# Shaping a minibinder against a PA2169 family helical bundle

Our starting design is a 75-residue minibinder that lays two helices against a PA2169 family four-helix-bundle protein. All structures and outcomes here come from computational prediction, so real binding may differ.

Target sequence: MCALSLSGVQNMADNSADRDDVIDVLQDLAECSKDGEYGFRACAEQADRADLKAMFLQRAADCRNAVAELNEHIRSMGGNITEHGSAAAAIHRGWVAVKTTLTTYDDKAVLEECERGEDNAKARYMNALKKPLPAAVQLIVERQYQGVLRNHEQIKSLRDQFRATA

Starting binder: SPPRPGETPGERAERIRLRPHFIRILAQLRRLLAAGYQFLADNPNDEEGRALVQQTIAEVREQEVEVIAKIEAYA

This is the structural model for those sequences.
Amino acid sequence: MCALSLSGVQNMADNSADRDDVIDVLQDLAECSKDGEYGFRACAEQADRADLKAMFLQRAADCRNAVAELNEHIRSMGGNITEHGSAAAAIHRGWVAVKTTLTTYDDKAVLEECERGEDNAKARYMNALKKPLPAAVQLIVERQYQGVLRNHEQIKSLRDQFRATA
Amino acid sequence: SPPRPGETPGERAERIRLRPHFIRILAQLRRLLAAGYQFLADNPNDEEGRALVQQTIAEVREQEVEVIAKIEAYA
């Protein structure tokens, strides 16, 4: 894109974010999104209303797609991704699913837990965007962040509907 | 399960509804603990995996205590 940066042209390694640091950021977001996939799938199982189930399944799919996209970039940068997933990660995700189930007795509780998870995702993406990222990576992370913001507002609006009708 | 001293009908209904839920959760927590301990036994040299699993076990054990207390309180 911008070939005009003298510093960038003269010393691309110095003008680029540290590759290992970028990989670490993407790995953190991929783990967050994998937790989200399992959490939203658990929310869908616990929800009573069919429209909430459908919304949570779509969010789980969005998280899975975000993981795939992030992993593509990690792999292209020489970063480590697991083709089969690690047994440790599987145990952790099983815990995420059970923890979600623990607090979700009805649709109001399901929405409150999902909002808490979206607050966490929002914070993780905001922190990632504060770090130096290559332009192509930054665009992807920003797009995923905007999706998190939309999801958070949708969940918040639905939770407010339950409070108004309680 | 019979009413308890000072328990409202609403409180009783909630107790009856939630106790099976927590019993199912307890079974899931115990399966996670078993898997976690097995992972630690099978993987003595996986520093990152072991750290994640140890943290998970600690969190699950903390919740197990609370879930057991809920099941007893709702008995």

Binder helix 1 presents a mostly hydrophobic stripe, running from L18 beside the target's loop residue Y105, through I25, L29 and L32, to F39 against the target's A87, A88 and I91. On helix 2, T56, E59, V60 and Q63 gather around the target's W95, while L52 and V53 cover the target's A88.

Each variant is built from, and compared with, the working design, meaning the best so far. Residues belong to the binder unless identified as the target's.

## 1. R17Q, L29V and E59F

Q: What happens when these three mutations arrive together?

A: The combination is computed to be unfavorable. On helix 1, Q17 loses arginine's faint contact with target Y105, and the shorter V29 leaves target W95 and only grazes target V98. On helix 2, F59 still touches target W95 but cannot hydrogen-bond to it as glutamate does. Any of these losses could contribute.

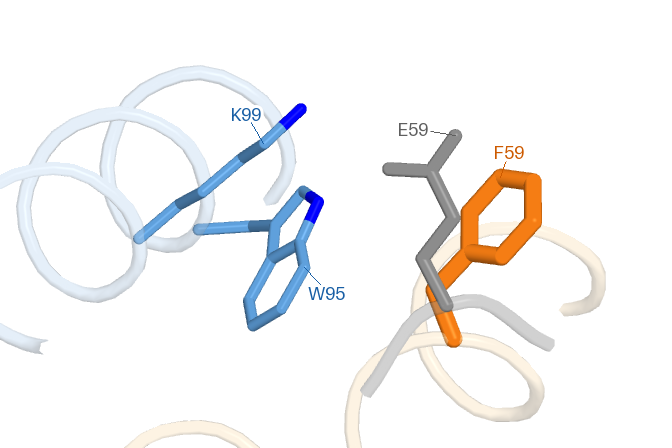
E59F beside target W95 and K99, with the old side chain gray, the new one orange and target residues blue. Throughout, dashed lines are the polar contacts of just the one model drawn; some don't hold up in repeat predictions, and the text doesn't count them.

## 2. L52E

Q: How does glutamate compare with leucine at this helix 2 position?

A: The swap is computed to be neutral, so leucine stays. L52 rests against target A88 and H92, whereas E52 just brushes target A88. That hydrophobic contact seems to contribute little.

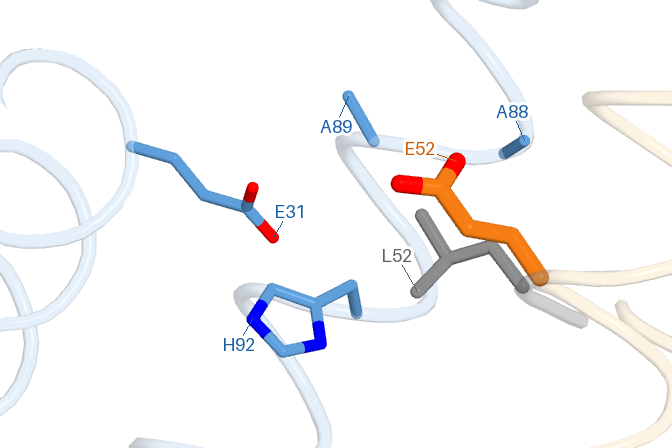
L52E with target E31, A88, A89 and H92.

## 3. F39L

Q: What if leucine replaces the aromatic ring late in helix 1?

A: The computed effect is negligible. L39 reaches the same target residues, A87, A88 and I91, although I25 loses some contact elsewhere. This nonpolar patch apparently accepts either side chain, and F39 remains.

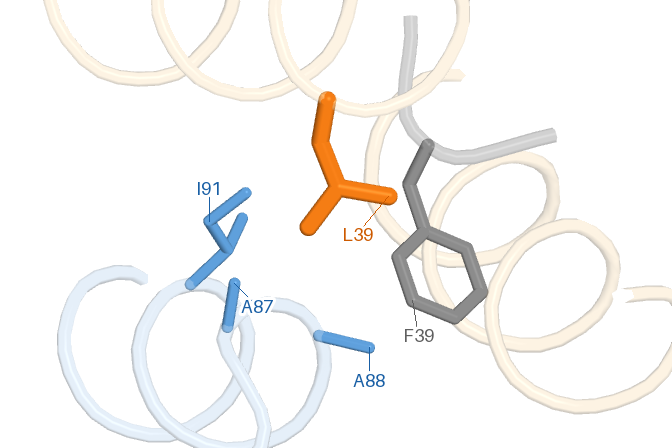
F39L with target A87, A88 and I91.

## 4. L52T

Q: What does a small, polar threonine do at position 52?

A: This too is computed to be neutral and is left behind. T52 only skims target A88 and H92, further suggesting that close packing here is optional.

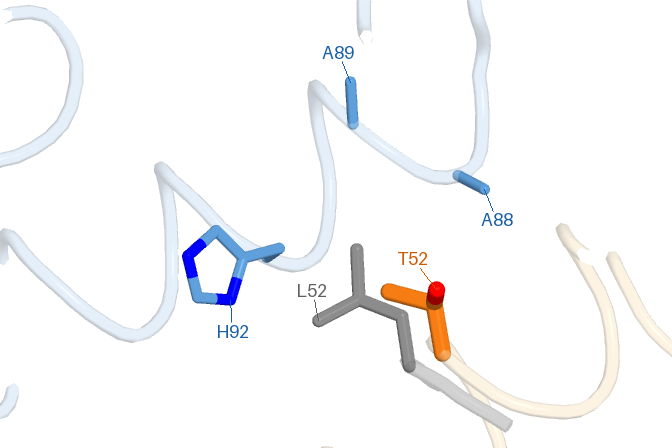
L52T with target A88, A89 and H92.

## 5. L29A

Q: What follows from trimming this mid-helix 1 leucine to alanine?

A: No real change is computed, and L29 stays. A29 gives up leucine's contacts with target W95 and V98, and I25 slips away from target V98 and T101. Meanwhile T56 gains a hydrogen bond to target H92, which may compensate. The result also casts doubt on lost bulk at position 29 as the whole explanation for variant 1.

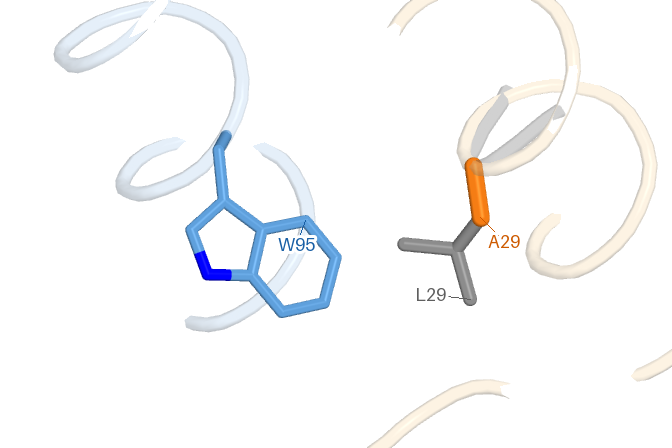
L29A near target W95, with the old binder overlaid on the new pose.

## 6. Q63I

Q: How does a hydrophobic isoleucine fare at position 63 of helix 2?

A: It is computed to make little difference and is not kept. I63 touches target W95 and L102 just as glutamine does, while I25 loses target V98. Extra hydrophobicity brings no evident reward.

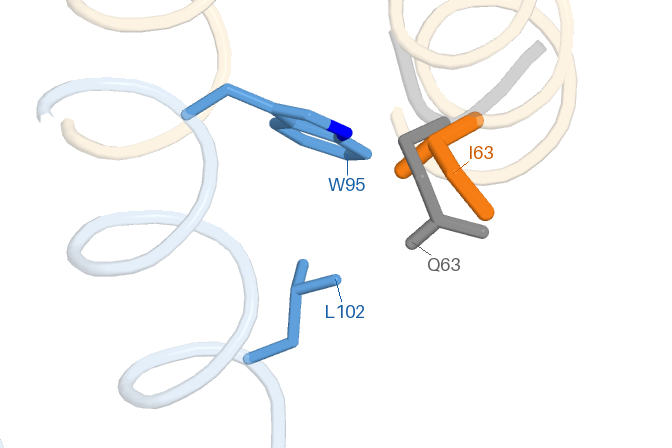
Q63I with target W95 and L102.

## 7. Q63N

Q: And what about asparagine, a shorter version of that glutamine?

A: Q63N is computed to be favorable and enters the working design. N63 keeps target W95 but lets go of target L102, which hardly explains a gain.

The larger changes are on helix 1. R17 hydrogen-bonds to the backbone of target Y105, R24 forms a salt bridge with target D48, and Q28 meets target E45. H21 and I25 give up their contacts with target T101, and I25 also leaves target V98. The shorter side chain may let the binder settle into a position that better engages the target's loops.

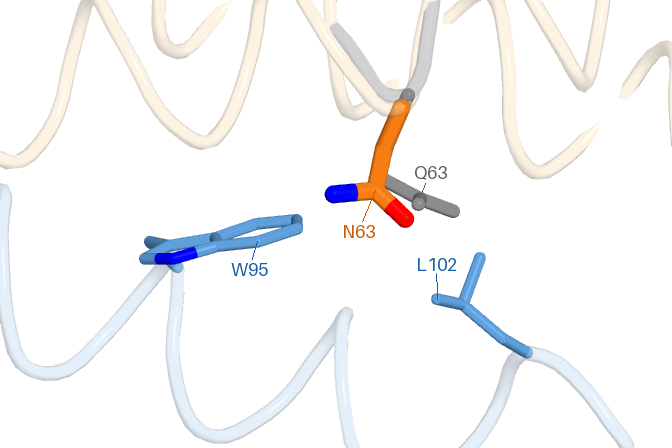
Q63N with target W95 and L102, the old binder overlaid on the new pose.

## 8. H21R

Q: What does arginine do in place of this helix 1 histidine?

A: The mutation is computed to be favorable, and it is carried forward. In the working design, H21 hydrogen-bonds to target Q46 and the backbone of target L102 and T104, and touches target Y105.

R21 hydrogen-bonds to the backbone of target Q46, T104 and Y105, lies against target Y105 and D106, and adds a salt bridge with target D48. N63 also regains target L102. Arginine's long reach and positively charged, hydrogen-bond-donating tip probably suit this oxygen-rich site between the loops.

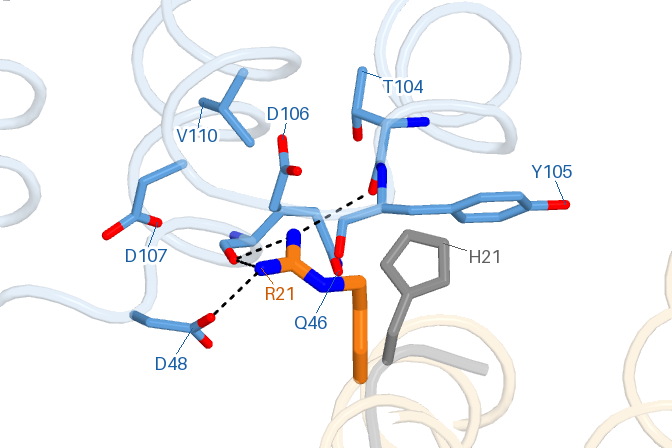
H21R among target Q46, D48, T104, Y105 and D106.

## 9. L18P, R21K and F39I

Q: How do these three helix 1 mutations fare together?

A: They are computed to be strongly unfavorable. P18 loses target Y105, K21 holds none of arginine's partners, and I39 keeps target A87 and I91 but not A88. R17 also loses its backbone hydrogen bond, though T56 picks up target I91. Proline may distort the helix, and lysine has a less versatile tip than arginine, but their effects cannot be separated.

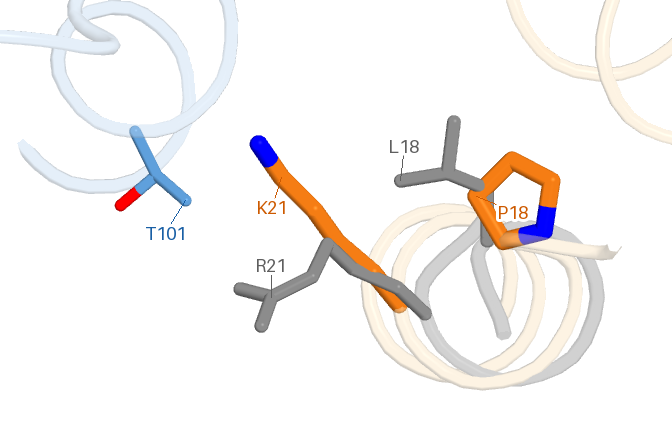
R21K and L18P with target T101, the old binder overlaid on the new pose.

## 10. R21I

Q: What happens with isoleucine at position 21?

A: This single mutation is computed to be strongly unfavorable. I21 still touches target Y105, but its hydrocarbon side chain can form neither the backbone hydrogen bonds nor the salt bridge with target D48. R24 and Q28 lose their hydrogen bonds to target Q46 as well, suggesting that R21 steadies the surrounding polar network.

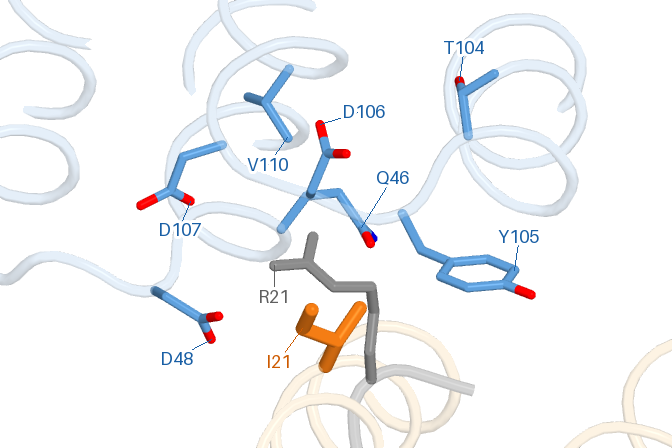
R21I among target Q46, D48, T104, Y105 and D106.

## 11. I25L, G49N and T56I

Q: What comes of pairing I25L on helix 1 with G49N and T56I on helix 2?

A: The set is computed to be neutral and is not adopted. L25 keeps target L102 but loses target Q46, while N49 sits more firmly against target A88 than glycine does. I56 trades threonine's hydrogen bond to target H92 for nonpolar contact across target I91, H92 and W95. L52 and N63 lose contacts too, so gains and losses may cancel.

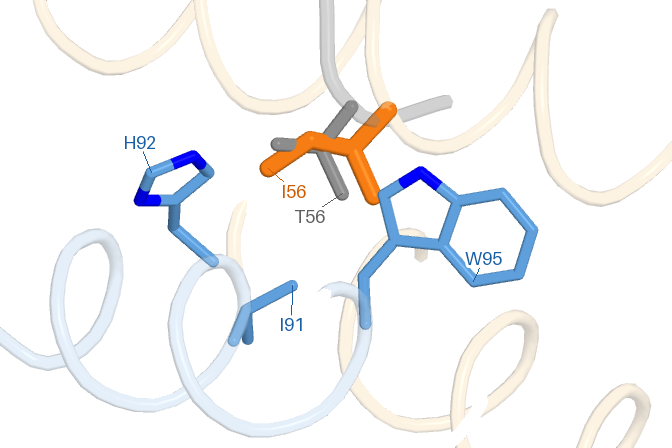
T56I with target I91, H92 and W95.

## 12. R17Y, T56L and E59G

Q: What if R17 on helix 1 changes along with T56 and E59 on helix 2?

A: The result is computed to be strongly unfavorable. The variant cannot be placed reliably on the target, so its contacts are unknown. The original side chains hydrogen-bond to the target: R17 to the Y105 backbone, T56 to H92 and E59 to W95. Removing them may matter, as may glycine's tendency to loosen a helix.

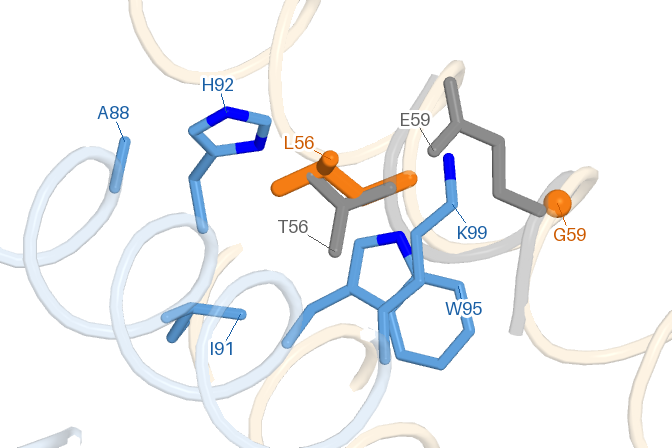
T56L and E59G near target I91, H92 and W95, with the variant overlaid on the earlier design's pose.

## 13. F22I, R24K and L52R

Q: How does the design respond to F22I and R24K on helix 1, plus L52R on helix 2?

A: Together they are computed to be unfavorable. I22 loses phenylalanine's contact with target Y105, and R52 moves from target A88 and H92 to A89. Like arginine, K24 pairs with target D48 and sits near the like-charged target K53, but it lacks the hydrogen bonds to the backbone of target E45 and Q46. Charge alone may be insufficient here, though no mutation is isolated.

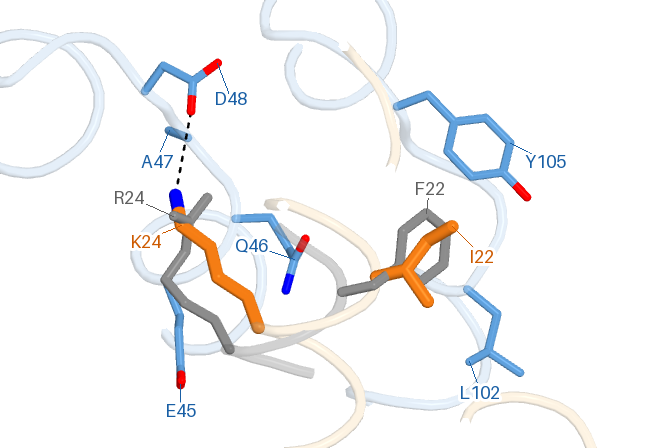
R24K and F22I with target E45, Q46, D48 and Y105.

## 14. Q28M

Q: How does methionine compare with this helix 1 glutamine?

A: The computed outcome is essentially unchanged, so Q28 stays. M28 retains contact with target E45 and V98 and lies against target Q46 instead of hydrogen-bonding to it. This looks like an even exchange.

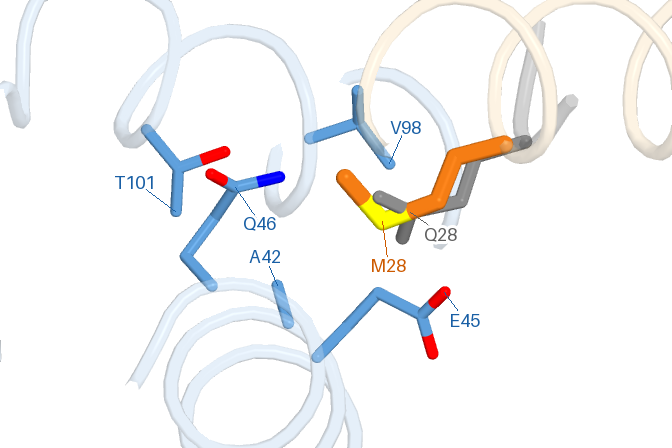
Q28M with target A42, E45, Q46 and V98.

## 15. G10E

Q: What does glutamate do near the start of helix 1?

A: G10E is computed to be neutral and is set aside. Neither residue makes lasting contact with the target, which likely explains the indifference.

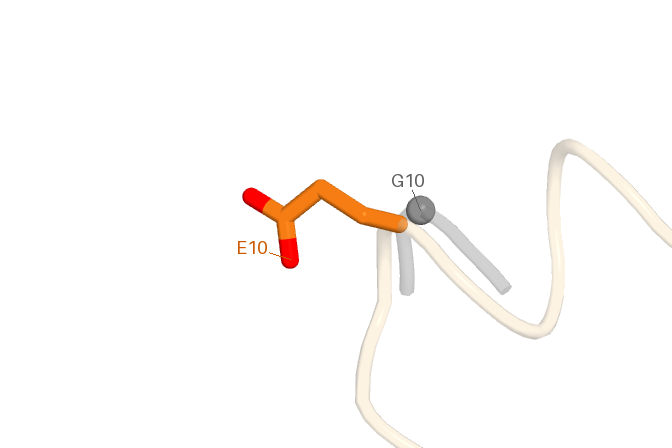
G10E, with no target residue close enough to be drawn.

## 16. F39W, L52W and K70E

Q: What happens with a tryptophan on each helix and a charge reversal late in helix 2?

A: This variant is computed to be strongly unfavorable. W39 keeps phenylalanine's partners, W52 shifts from target A88 to A89 and hydrogen-bonds to target H92, and E70 loses lysine's slight contact with target Y105.

Farther away, R21 loses its bonds to target D48 and the target Q46 backbone, and R17 releases target Y105. The added bulk may displace the binder, or the new negative charge may disturb the loop contacts.

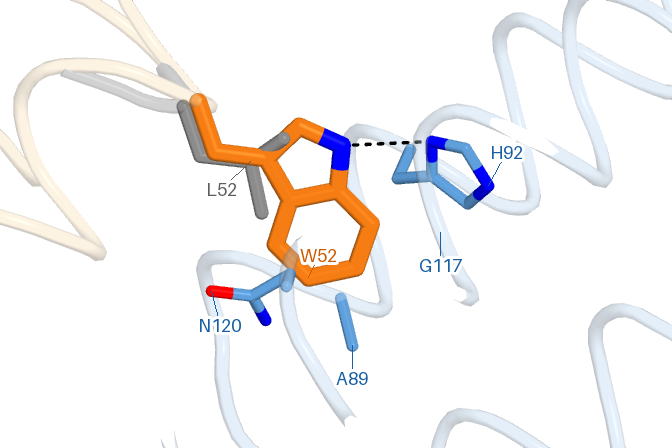
L52W with target A89, H92, G117 and N120, the old binder overlaid on the new pose.

## 17. R21K, Q28P and L52I

Q: How does lysine at position 21 fare alongside Q28P and L52I?

A: The trio is computed to be unfavorable. K21 retains only a hydrogen bond to target Q46. P28, a poor fit for mid-helix, just grazes target V98, and I52 has only light contact with target A88 and H92. F22 and I25 gain packing, but R24 loses its backbone hydrogen bonds and salt bridge. A weakened polar network is again a plausible cause.

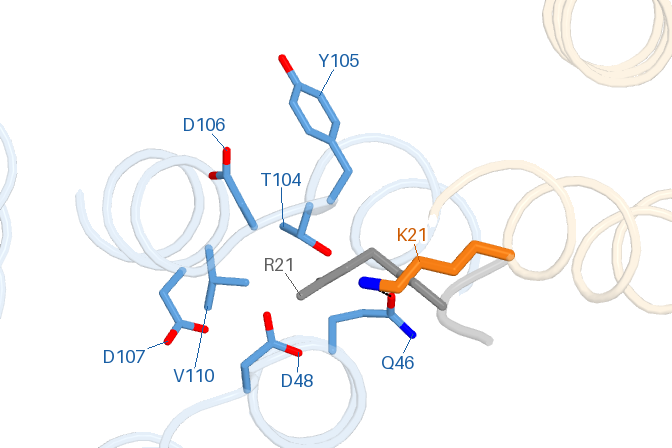
R21K among target Q46, D48, T104, Y105 and D106.

## 18. I25Q, Q28M and L52E

Q: What does I25Q on helix 1 do in combination with Q28M and L52E?

A: The combination is computed to be favorable and becomes the working design. Q25 keeps isoleucine's contacts with target Q46 and L102 and adds a hydrogen bond to the target L102 backbone. M28 leaves target Q46 and spans target A42, E45 and V98. E52 stays against target A88 and H92, while T56 loses its hydrogen bond to the latter.

Q28M and L52E are each neutral alone, the latter in the starting design. That hints at a role for Q25, but it is never tested alone and the mutations may cooperate.

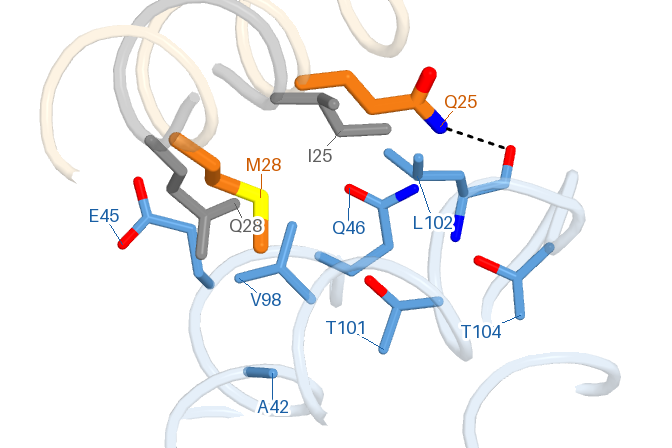
Q28M and I25Q with target A42, E45, Q46, V98 and L102.

## What this target wants from a binder

The best design overall carries H21R, I25Q, Q28M, L52E and Q63N. It is computed to be far more favorable than the start, with a confidently predicted interface.

Final binder: SPPRPGETPGERAERIRLRPRFIRQLAMLRRLLAAGYQFLADNPNDEEGRAEVQQTIAEVRENEVEVIAKIEAYA

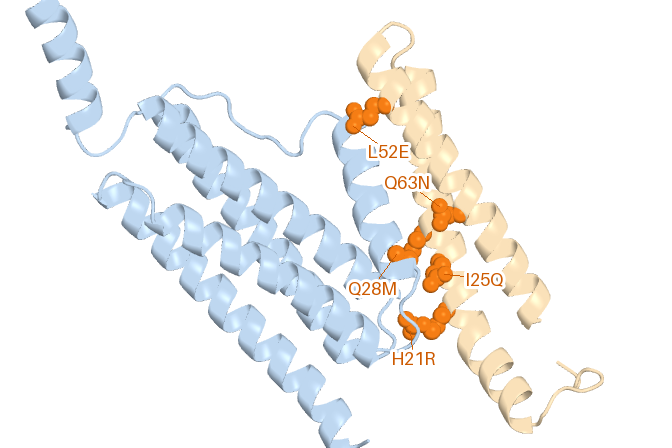
The final complex, with the target pale blue, the binder pale orange and side chains that differ from the start as orange spheres.

The predictions favor a polar anchor at the target's loops. Arginine at position 21 has the clearest support, reaching target D48 and the backbone of target T104 and Y105. Around it, R17, R24 and Q25 donate further backbone hydrogen bonds, L18 leans on target Y105, and R31 pairs with target E45.

Along the target's helical face, the favored design uses nonpolar M28, L29, L32, A35 and F39, although smaller side chains are tolerated at 29 and 39. T56, E59, V60 and N63 surround target W95, with E59 supplying a hydrogen bond and asparagine preferred to glutamine or isoleucine at 63. Position 52 accepts leucine, threonine or glutamate.

The predictions argue most clearly against replacing R21 with a hydrophobe. Lysine at 21 or 24, helix-breaking residues and tryptophans at 39 and 52 also warrant caution, though they appear only in unfavorable combinations. Above all, the predictions favor preserving the arginine network at the loops.